The starting design is a 70-residue, three-helix minibinder that lays its middle helix across a lysozyme from Pseudomonadota, with the outer helices adding contacts alongside. All structures and outcomes here are computed predictions, not laboratory measurements.

Target: MLKLFSLSSSLSILFLASAHAESQVQLSHVPSQSQVEDFNEPRGASKGVEARPILVIASELIKYFEGWYPSAYDDPAAYCTIGYGHLIALQACASIDLGEFARPLSKGAGAALLEKDTRTARIAVQRYVKVDLSDEQFSALASFTFNVGKEKFADSTLLELVNDGDFDAAANQFGRWIKAKGKVLPGLKDRRACEAALFRGNLQSGKNSTFDRSDCAGLGVASGAGPVIDIFVGE

Starting binder: MDEEIKEAAKEIREEMLKLAELAEEDEDLRDEVKNFYKQERDILREGGDDEDYVKEFLEDMRKEIREAAS

Computed backbone of the complex, before any changes:
């Protein structure tokens, strides 16, 4: 494989930002009124699109793996975070004005933030999947896309098999996405197993419609059909 | 904590802030920055006890950032 497949996401982001800057220069030759309106308005596939909801069990799956923190805190990367993994800023909490996040979140407010945070992943599944999905299948793909990113989902064998209608083979693909930067992470392995079980319709709610990690355990050591995938690289 | 690791993490954080500023008006690019950040966080949560792994990850990212900036 060529060096292009070894490039990190940050290099891809820098390349896209450079292309965006060139596009802005070209747009400067368009009347200012028209350019300002186009630049500041919502664009593309996300404008006015209603994001399909996920099942409660899928929201609980995501909450379990993200963890709950009612007060703003610096996560392990020293980025200010709150709730169910909601990113406030790419800075330490002490370095920013927390605004509304200066007070502890309720679980309901945290759940509302998570719903907003999953919107891009849910829309990406709606956009890229060309076949009808059960609520379980949609929810599993949305959880997966939320974790690995929409671009990696778009390029996946998982998506290809879903669009072929081969849902059994698609379910076997989740277990491949368990490595991060050269290391298999047990948490990713567990998360993929839960998502595969959800996709198959085999994940049941616990008492009071809650998720327990043990609900995946009997379903859950999925081995992928093919090589292990690093979530930083994609397929 | 290894001072080399702390310096690598600081350099990565500063570059991620620049990317987030460039991405402010681009929803797709901003989403990619957030996804990269969440994946970095997962590495540090799961691999934090493996100091060699964390060090290699941070040094590789710092090297890539420096090469992209040159």
């Amino acid at each position: 494989m060529l060096k292009l497949f070894s490039l990190s996401s940050s290099l891809s982001i820098l390349f896209l930002a450079s292309a965006h800057a060139e596009s802005q220069v070209q747009l400067s030759h368009v009347p200012s009124q028209s350019q300002v309106e186009d630049f500041n308005e919502p664009r593309g596939a996300s404008k006015g699109v209603e994001a399909r909801p996920i099942l409660v069990i899928a929201s609980e799956l995501i909450k379990y793996f993200e963890g709950w923190y009612p007060s703003a805190y610096d996560d392990p990367a020293a980025y200010c975070t709150i709730g169910y993994g909601h990113l406030i800023a790419l800075q330490a909490c002490a370095s920013i004005d927390l605004g509304e996040f200066a007070r502890p979140l309720s679980k309901g407010a945290g759940a509302a933030l998570l719903e907003k945070d999953t919107r891009t992943a849910r829309i990406a599944v709606q956009r890229y999947v060309k076949v009808d999905l059960s609520d379980e299948q949609f929810s599993a793909l949305a959880s997966f896309t939320f974790n690995v990113g929409k671009e990696k989902f778009a390029d996946s064998t998982l998506l290809e098999l879903v669009n072929d209608g081969d849902f059994d083979a698609a379910a076997n693909q989740f277990g491949r996405w368990i490595k991060a930067k050269g290391k298999v992470l047990p948490g990713l392995k567990d998360r993929r197993a839960c998502e595969a079980a959800l996709f198959r319709g085999n994940l049941q709610s616990g008492k009071n419609s809650t998720f327990d990690r043990s609900d995946c355990a009997g379903l859950g050591v999925a081995s992928g059909a093919g090589p292990v995938i690093d979530i930083f690289v994609g397929e | 904590m290894d001072e080399e690791i702390k310096e690598a993490a600081k350099e990565i954080r500063e570059e991620m802030l620049k990317l987030a500023e460039l991405a402010e008006e681009d929803e797709d690019l901003r989403d990619e920055v957030k996804n990269f950040y969440k994946q970095e966080r997962d590495i540090l949560r799961e691999g934090g006890d493996d100091e060699d792994y964390v060090k290699e990850f941070l040094e590789d990212m710092r090297k890539e950032i420096r090469e992209a900036a040159s």

On binder helix 2, Tyr37 rests against target Tyr79 and Leu87, and Arg41 forms a salt bridge with target Glu66. On helix 3, Tyr53 and Phe57 meet the target loop around Lys181. Residues below are the binder's unless identified as the target's, and this design is the first reference.

## Round 1

What does Arg41→Asn/Met61→His do in helices 2 and 3?

The modelled interaction gets weaker. Arg41 paired with target Glu66 and hydrogen-bonded to the target's Gly85 backbone, while Met61 touched target Ser10. Short, neutral asparagine cannot form that salt bridge, a plausible cost, though the variant cannot be placed reliably.

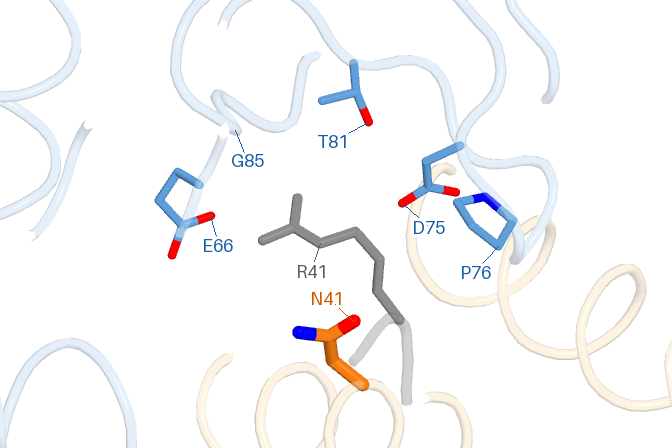
Arg41→Asn on the earlier pose near target Glu66, Asp75 and Gly85, with the old side chain gray, the new orange and target residues blue. Throughout, dashed lines are the polar contacts of just the one model drawn; the text follows the consensus of the predictions, so the two can differ.

## Round 2

How does Ile12→Met/Arg13→Asp fare in helix 1?

It is predicted to be harmful. Arg13 lay against target Tyr79, which Ile12 only grazed. Aspartate may be too short to cover that ring, but no dependable pose is available to check.

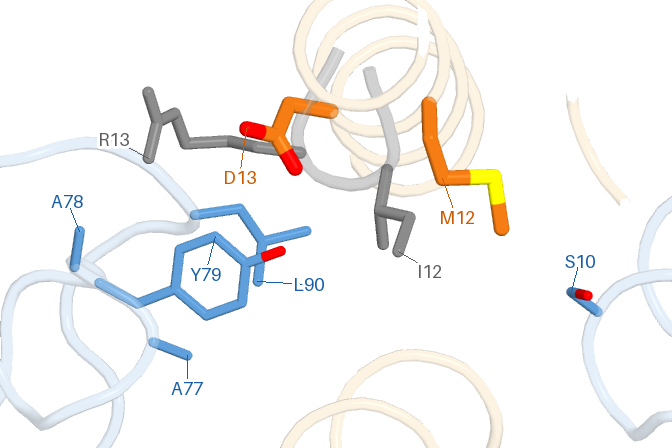
Ile12→Met/Arg13→Asp on the earlier pose, near target Tyr79 and Leu90.

## Round 3

What follows from Glu40→Asp/Tyr53→Asp in helices 2 and 3?

Predicted binding weakens. Glu40 touched target Ala77, while Tyr53 hydrogen-bonded to the target's Ala180 backbone and lay against its Lys183 and Leu185. Losing the aromatic surface could matter, although the new placement is uncertain.

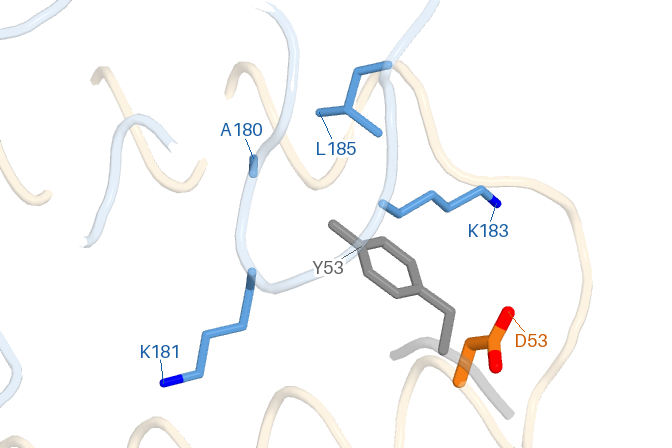
Tyr53→Asp on the earlier pose, beside target Ala180, Lys183 and Leu185.

## Round 4

What is the effect of Tyr37→Phe/Arg45→His in helix 2?

The pair is predicted to be harmful. Tyr37 hydrogen-bonded to target Thr81, and Arg45 to target Tyr73. Phenylalanine lacks the hydroxyl and histidine has less reach, so either bond might suffer, but the pose is too uncertain to tell.

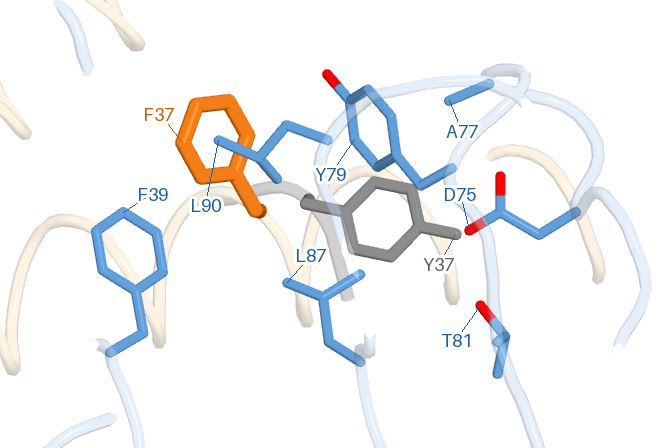
Tyr37→Phe among target Tyr79, Thr81 and Leu87.

## Round 5

How does the interface respond to Asp42→Gln/Glu56→Asp in helices 2 and 3?

The modelled interaction gets much stronger, making this the reference. Asp42 only brushed target Asn147 and Leu185, whereas Gln42 settles against target Leu188. A longer, neutral side chain may suit that hydrophobic neighbour. Position 56 makes no lasting contact either way, though neither mutation is tested alone.

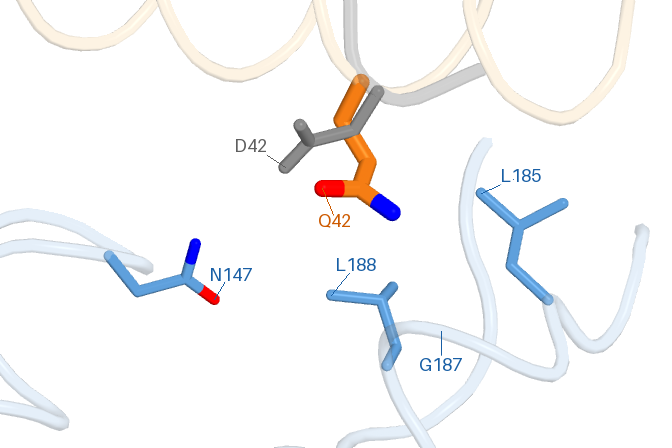
Asp42→Gln near target Asn147, Leu185 and Leu188.

## Round 6

What happens with Glu24→Lys/Lys38→Arg in helices 1 and 2?

Together they are predicted to be helpful, and both join the reference. Arg38 keeps lysine's contact with target Phe146 and adds a hydrogen bond to its backbone, plausibly through arginine's extra donors. Position 24 loses its backbone hydrogen bond to target Arg43. The pose also moves, leaving credit uncertain.

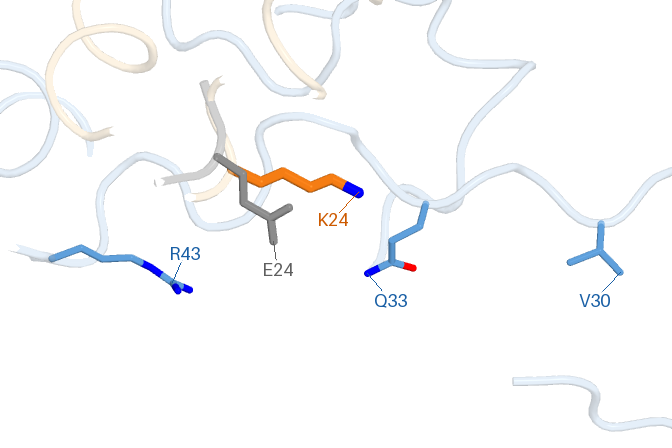
Glu24→Lys near target Val30, Gln33 and Arg43.

## Round 7

Where does Arg13→Ile/Arg41→Asn, in helices 1 and 2, leave the design?

Its modelled interaction is much weaker. The binder shifts, and Ile13 still touches target Tyr79 but loses arginine's hydrogen bond to the target's Ala77 backbone. Asn41 bonds to target Asp75, giving up target Glu66 and Tyr73. Alongside round 1, this suggests the Glu66 salt bridge matters.

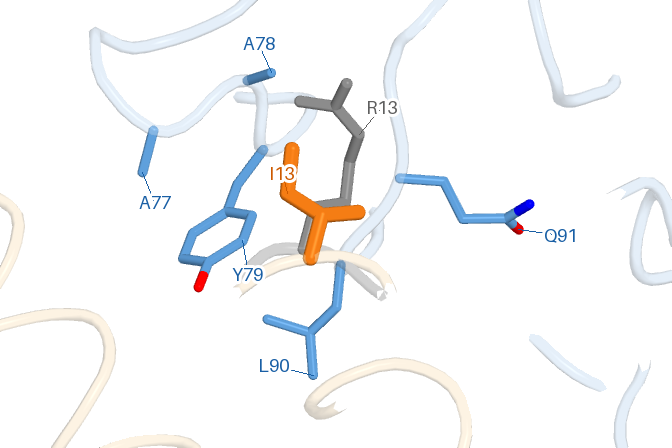
Arg13→Ile near target Ala77, Tyr79 and Leu90, with the old binder laid onto the new pose.

## Round 8

What comes of Glu46→His/Phe57→Trp in helices 2 and 3?

Predicted binding falls sharply. His46 lacks glutamate's hydrogen bond to the target's Gly187 backbone, and Trp57 keeps target Lys181 but loses target Phe232. The binder repositions, perhaps because the bulkier side chains fit poorly.

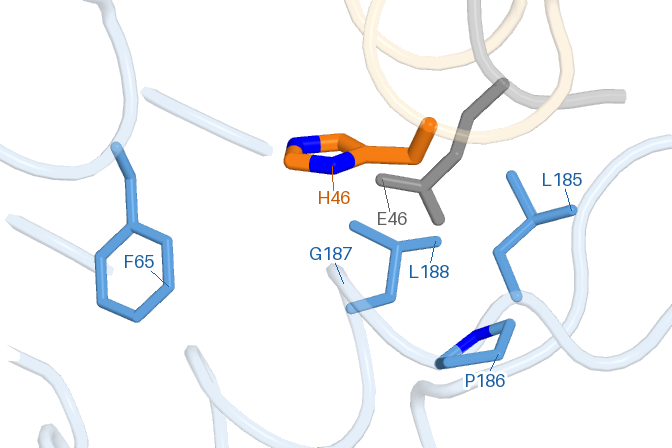
Glu46→His beside target Leu185, Pro186 and Gly187.

## Round 9

How does Gln39→Val/Asp50→Glu fare in helix 2 and the following loop?

It is predicted to be very harmful. Val39 touches target Ile231 as well as Phe232, and Glu50 turns a glancing contact with target Lys183 into a salt bridge. These gains do not explain the result, though the pose shifts and Glu46 slips off target Leu185.

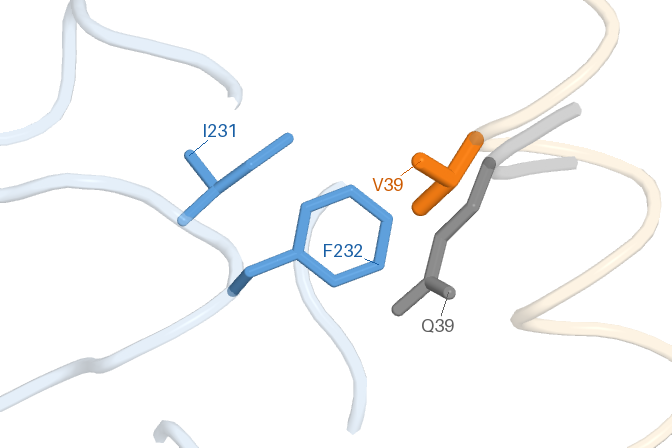
Gln39→Val beside target Ile231 and Phe232.

## Round 10

What does Ala23→Met/Val33→Phe do in helices 1 and 2?

The modelled interaction weakens greatly. Both original residues touched target Phe39. Met23 still does, but Phe33 moves onto target Tyr79, Leu87 and Leu90. As the binder shifts, Arg13 loses target Ala77, Tyr79 and Leu90, suggesting that the new ring displaces it.

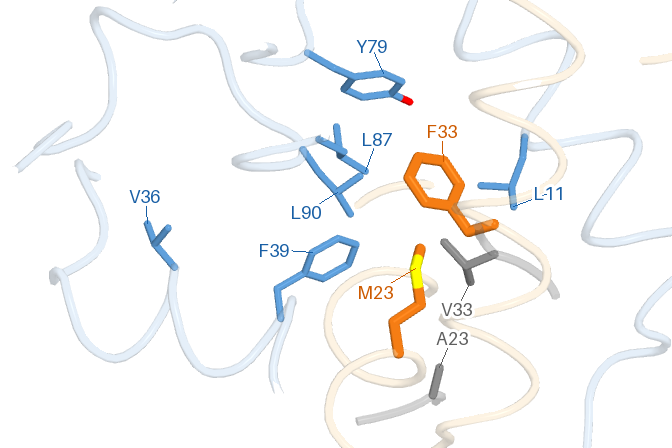
Ala23→Met/Val33→Phe near target Phe39, Tyr79, Leu87 and Leu90.

## Round 11

What follows from Lys34→Pro/Phe57→Leu in helices 2 and 3?

Weaker binding is predicted. Pro34 trades a hydrogen bond with target Asn40 for contact with target Phe39. Leu57 retains target Lys181 and Phe232, so proline, which tends to disrupt helices, is the likelier but unproven cause.

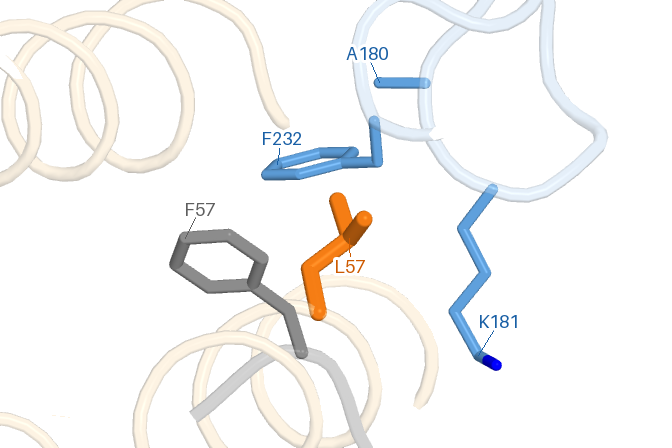
Phe57→Leu beside target Ala180, Lys181 and Phe232.

## Round 12

What is the effect of Ala9→Ile/Glu32→Lys in helices 1 and 2?

The modelled interaction gets stronger, and this becomes the reference. Neither position held a steady contact in the previous one. Now the larger Ile9 reaches target Ala77, and Lys32 forms a salt bridge with target Glu151. Either gain could contribute, even as Gln42 loosens from target Leu188.

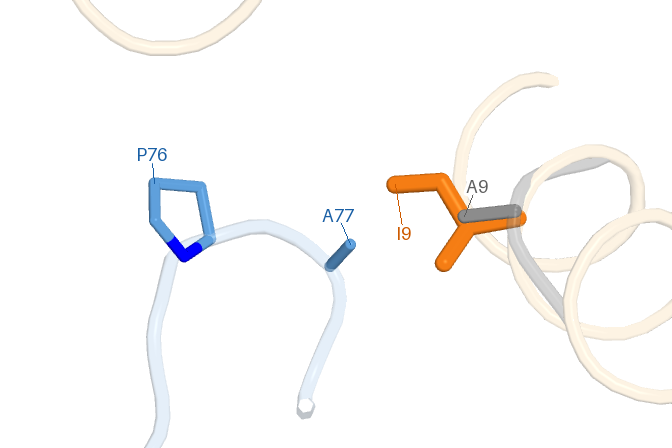
Ala9→Ile beside target Pro76 and Ala77.

## Round 13

How does Tyr37→Trp/Glu46→Gln fare in helix 2?

These mutations are predicted to be harmful. Trp37 keeps tyrosine's packing but hydrogen-bonds to target Asp75 instead of target Thr81 and Gly85. Gln46 holds the target's Gly187 backbone but loses its Leu185. As in round 4, tyrosine's hydroxyl may be missed.

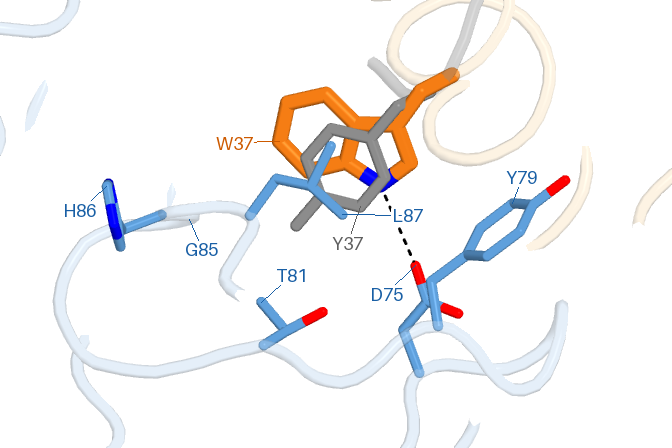
Tyr37→Trp among target Asp75, Tyr79, Thr81 and Gly85.

## Round 14

What happens with Glu27→Asp/Leu44→Ile in helix 2?

The computed interaction weakens. Asp27 keeps a hydrogen bond to target Ser46 but switches backbone partners from target Arg43 to Gly44. Ile44 retains target Pro76 and loses target Ala77. Shorter reach or altered branching may spoil the fit.

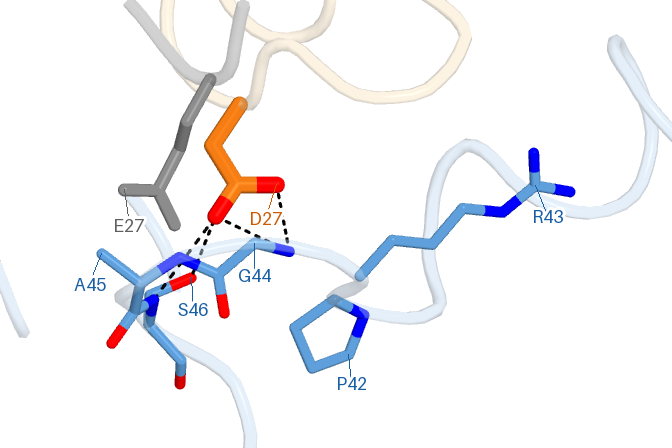
Glu27→Asp beside target Arg43, Gly44 and Ser46.

## Round 15

What comes of Gln42→Gly/Asp50→Lys in helix 2 and the following loop?

The pair is predicted to be highly harmful. Gly42 gives up light contacts around target Leu188 and may destabilize the helix. Lys50 loses aspartate's salt bridge with target Lys183, whose like charge may repel it.

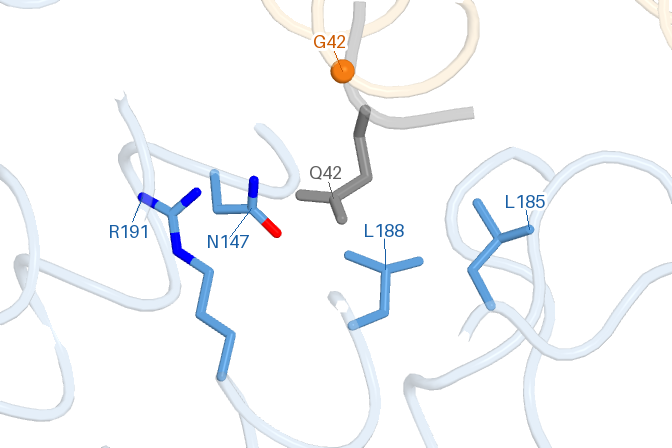
Gln42→Gly near target Asn147, Leu185, Leu188 and Arg191.

## What this target wants

The best design comes from round 12. It carries Ala9→Ile/Glu24→Lys/Glu32→Lys/Lys38→Arg/Asp42→Gln/Glu56→Asp and has a confidently modelled interface, with much stronger predicted binding than the start.

Final binder: MDEEIKEAIKEIREEMLKLAELAKEDEDLRDKVKNFYRQERQILREGGDDEDYVKDFLEDMRKEIREAAS

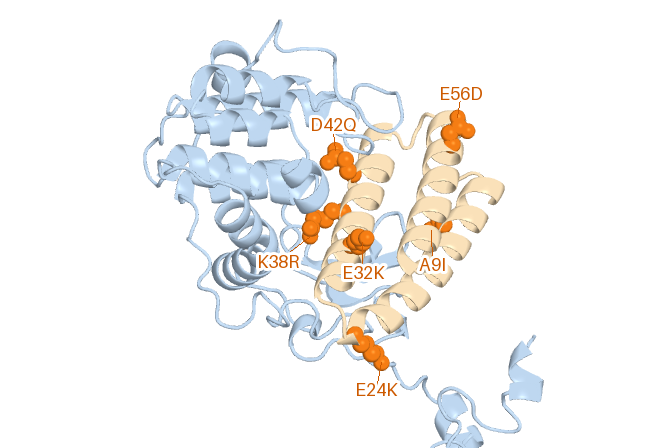
The final complex, with the target pale blue, the binder pale orange and mutated side chains as orange spheres.

Because mutations come in pairs, preferences at single positions are inferences. The predictions favor an interface centred on helix 2, with tyrosine at 37 for packing and hydrogen bonding, and arginine at 41 facing target Glu66. They also favor lysine at 32 opposite target Glu151, neutral glutamine at 42, and long polar side chains that reach the target's backbone: Glu27, Arg38 and Glu46.

On one flank, Ile9, Arg13 and Leu44 cover the target's Pro76–Tyr79 stretch. On the other, acidic Asp50 and aromatic Tyr53 and Phe57 meet the target loop carrying Lys181 and Lys183.

The predictions argue against removing the arginines at 13 and 41, adding bulk at 23, 33 or 57, placing valine at 39 or positive charge at 50, and putting proline or glycine into helix 2.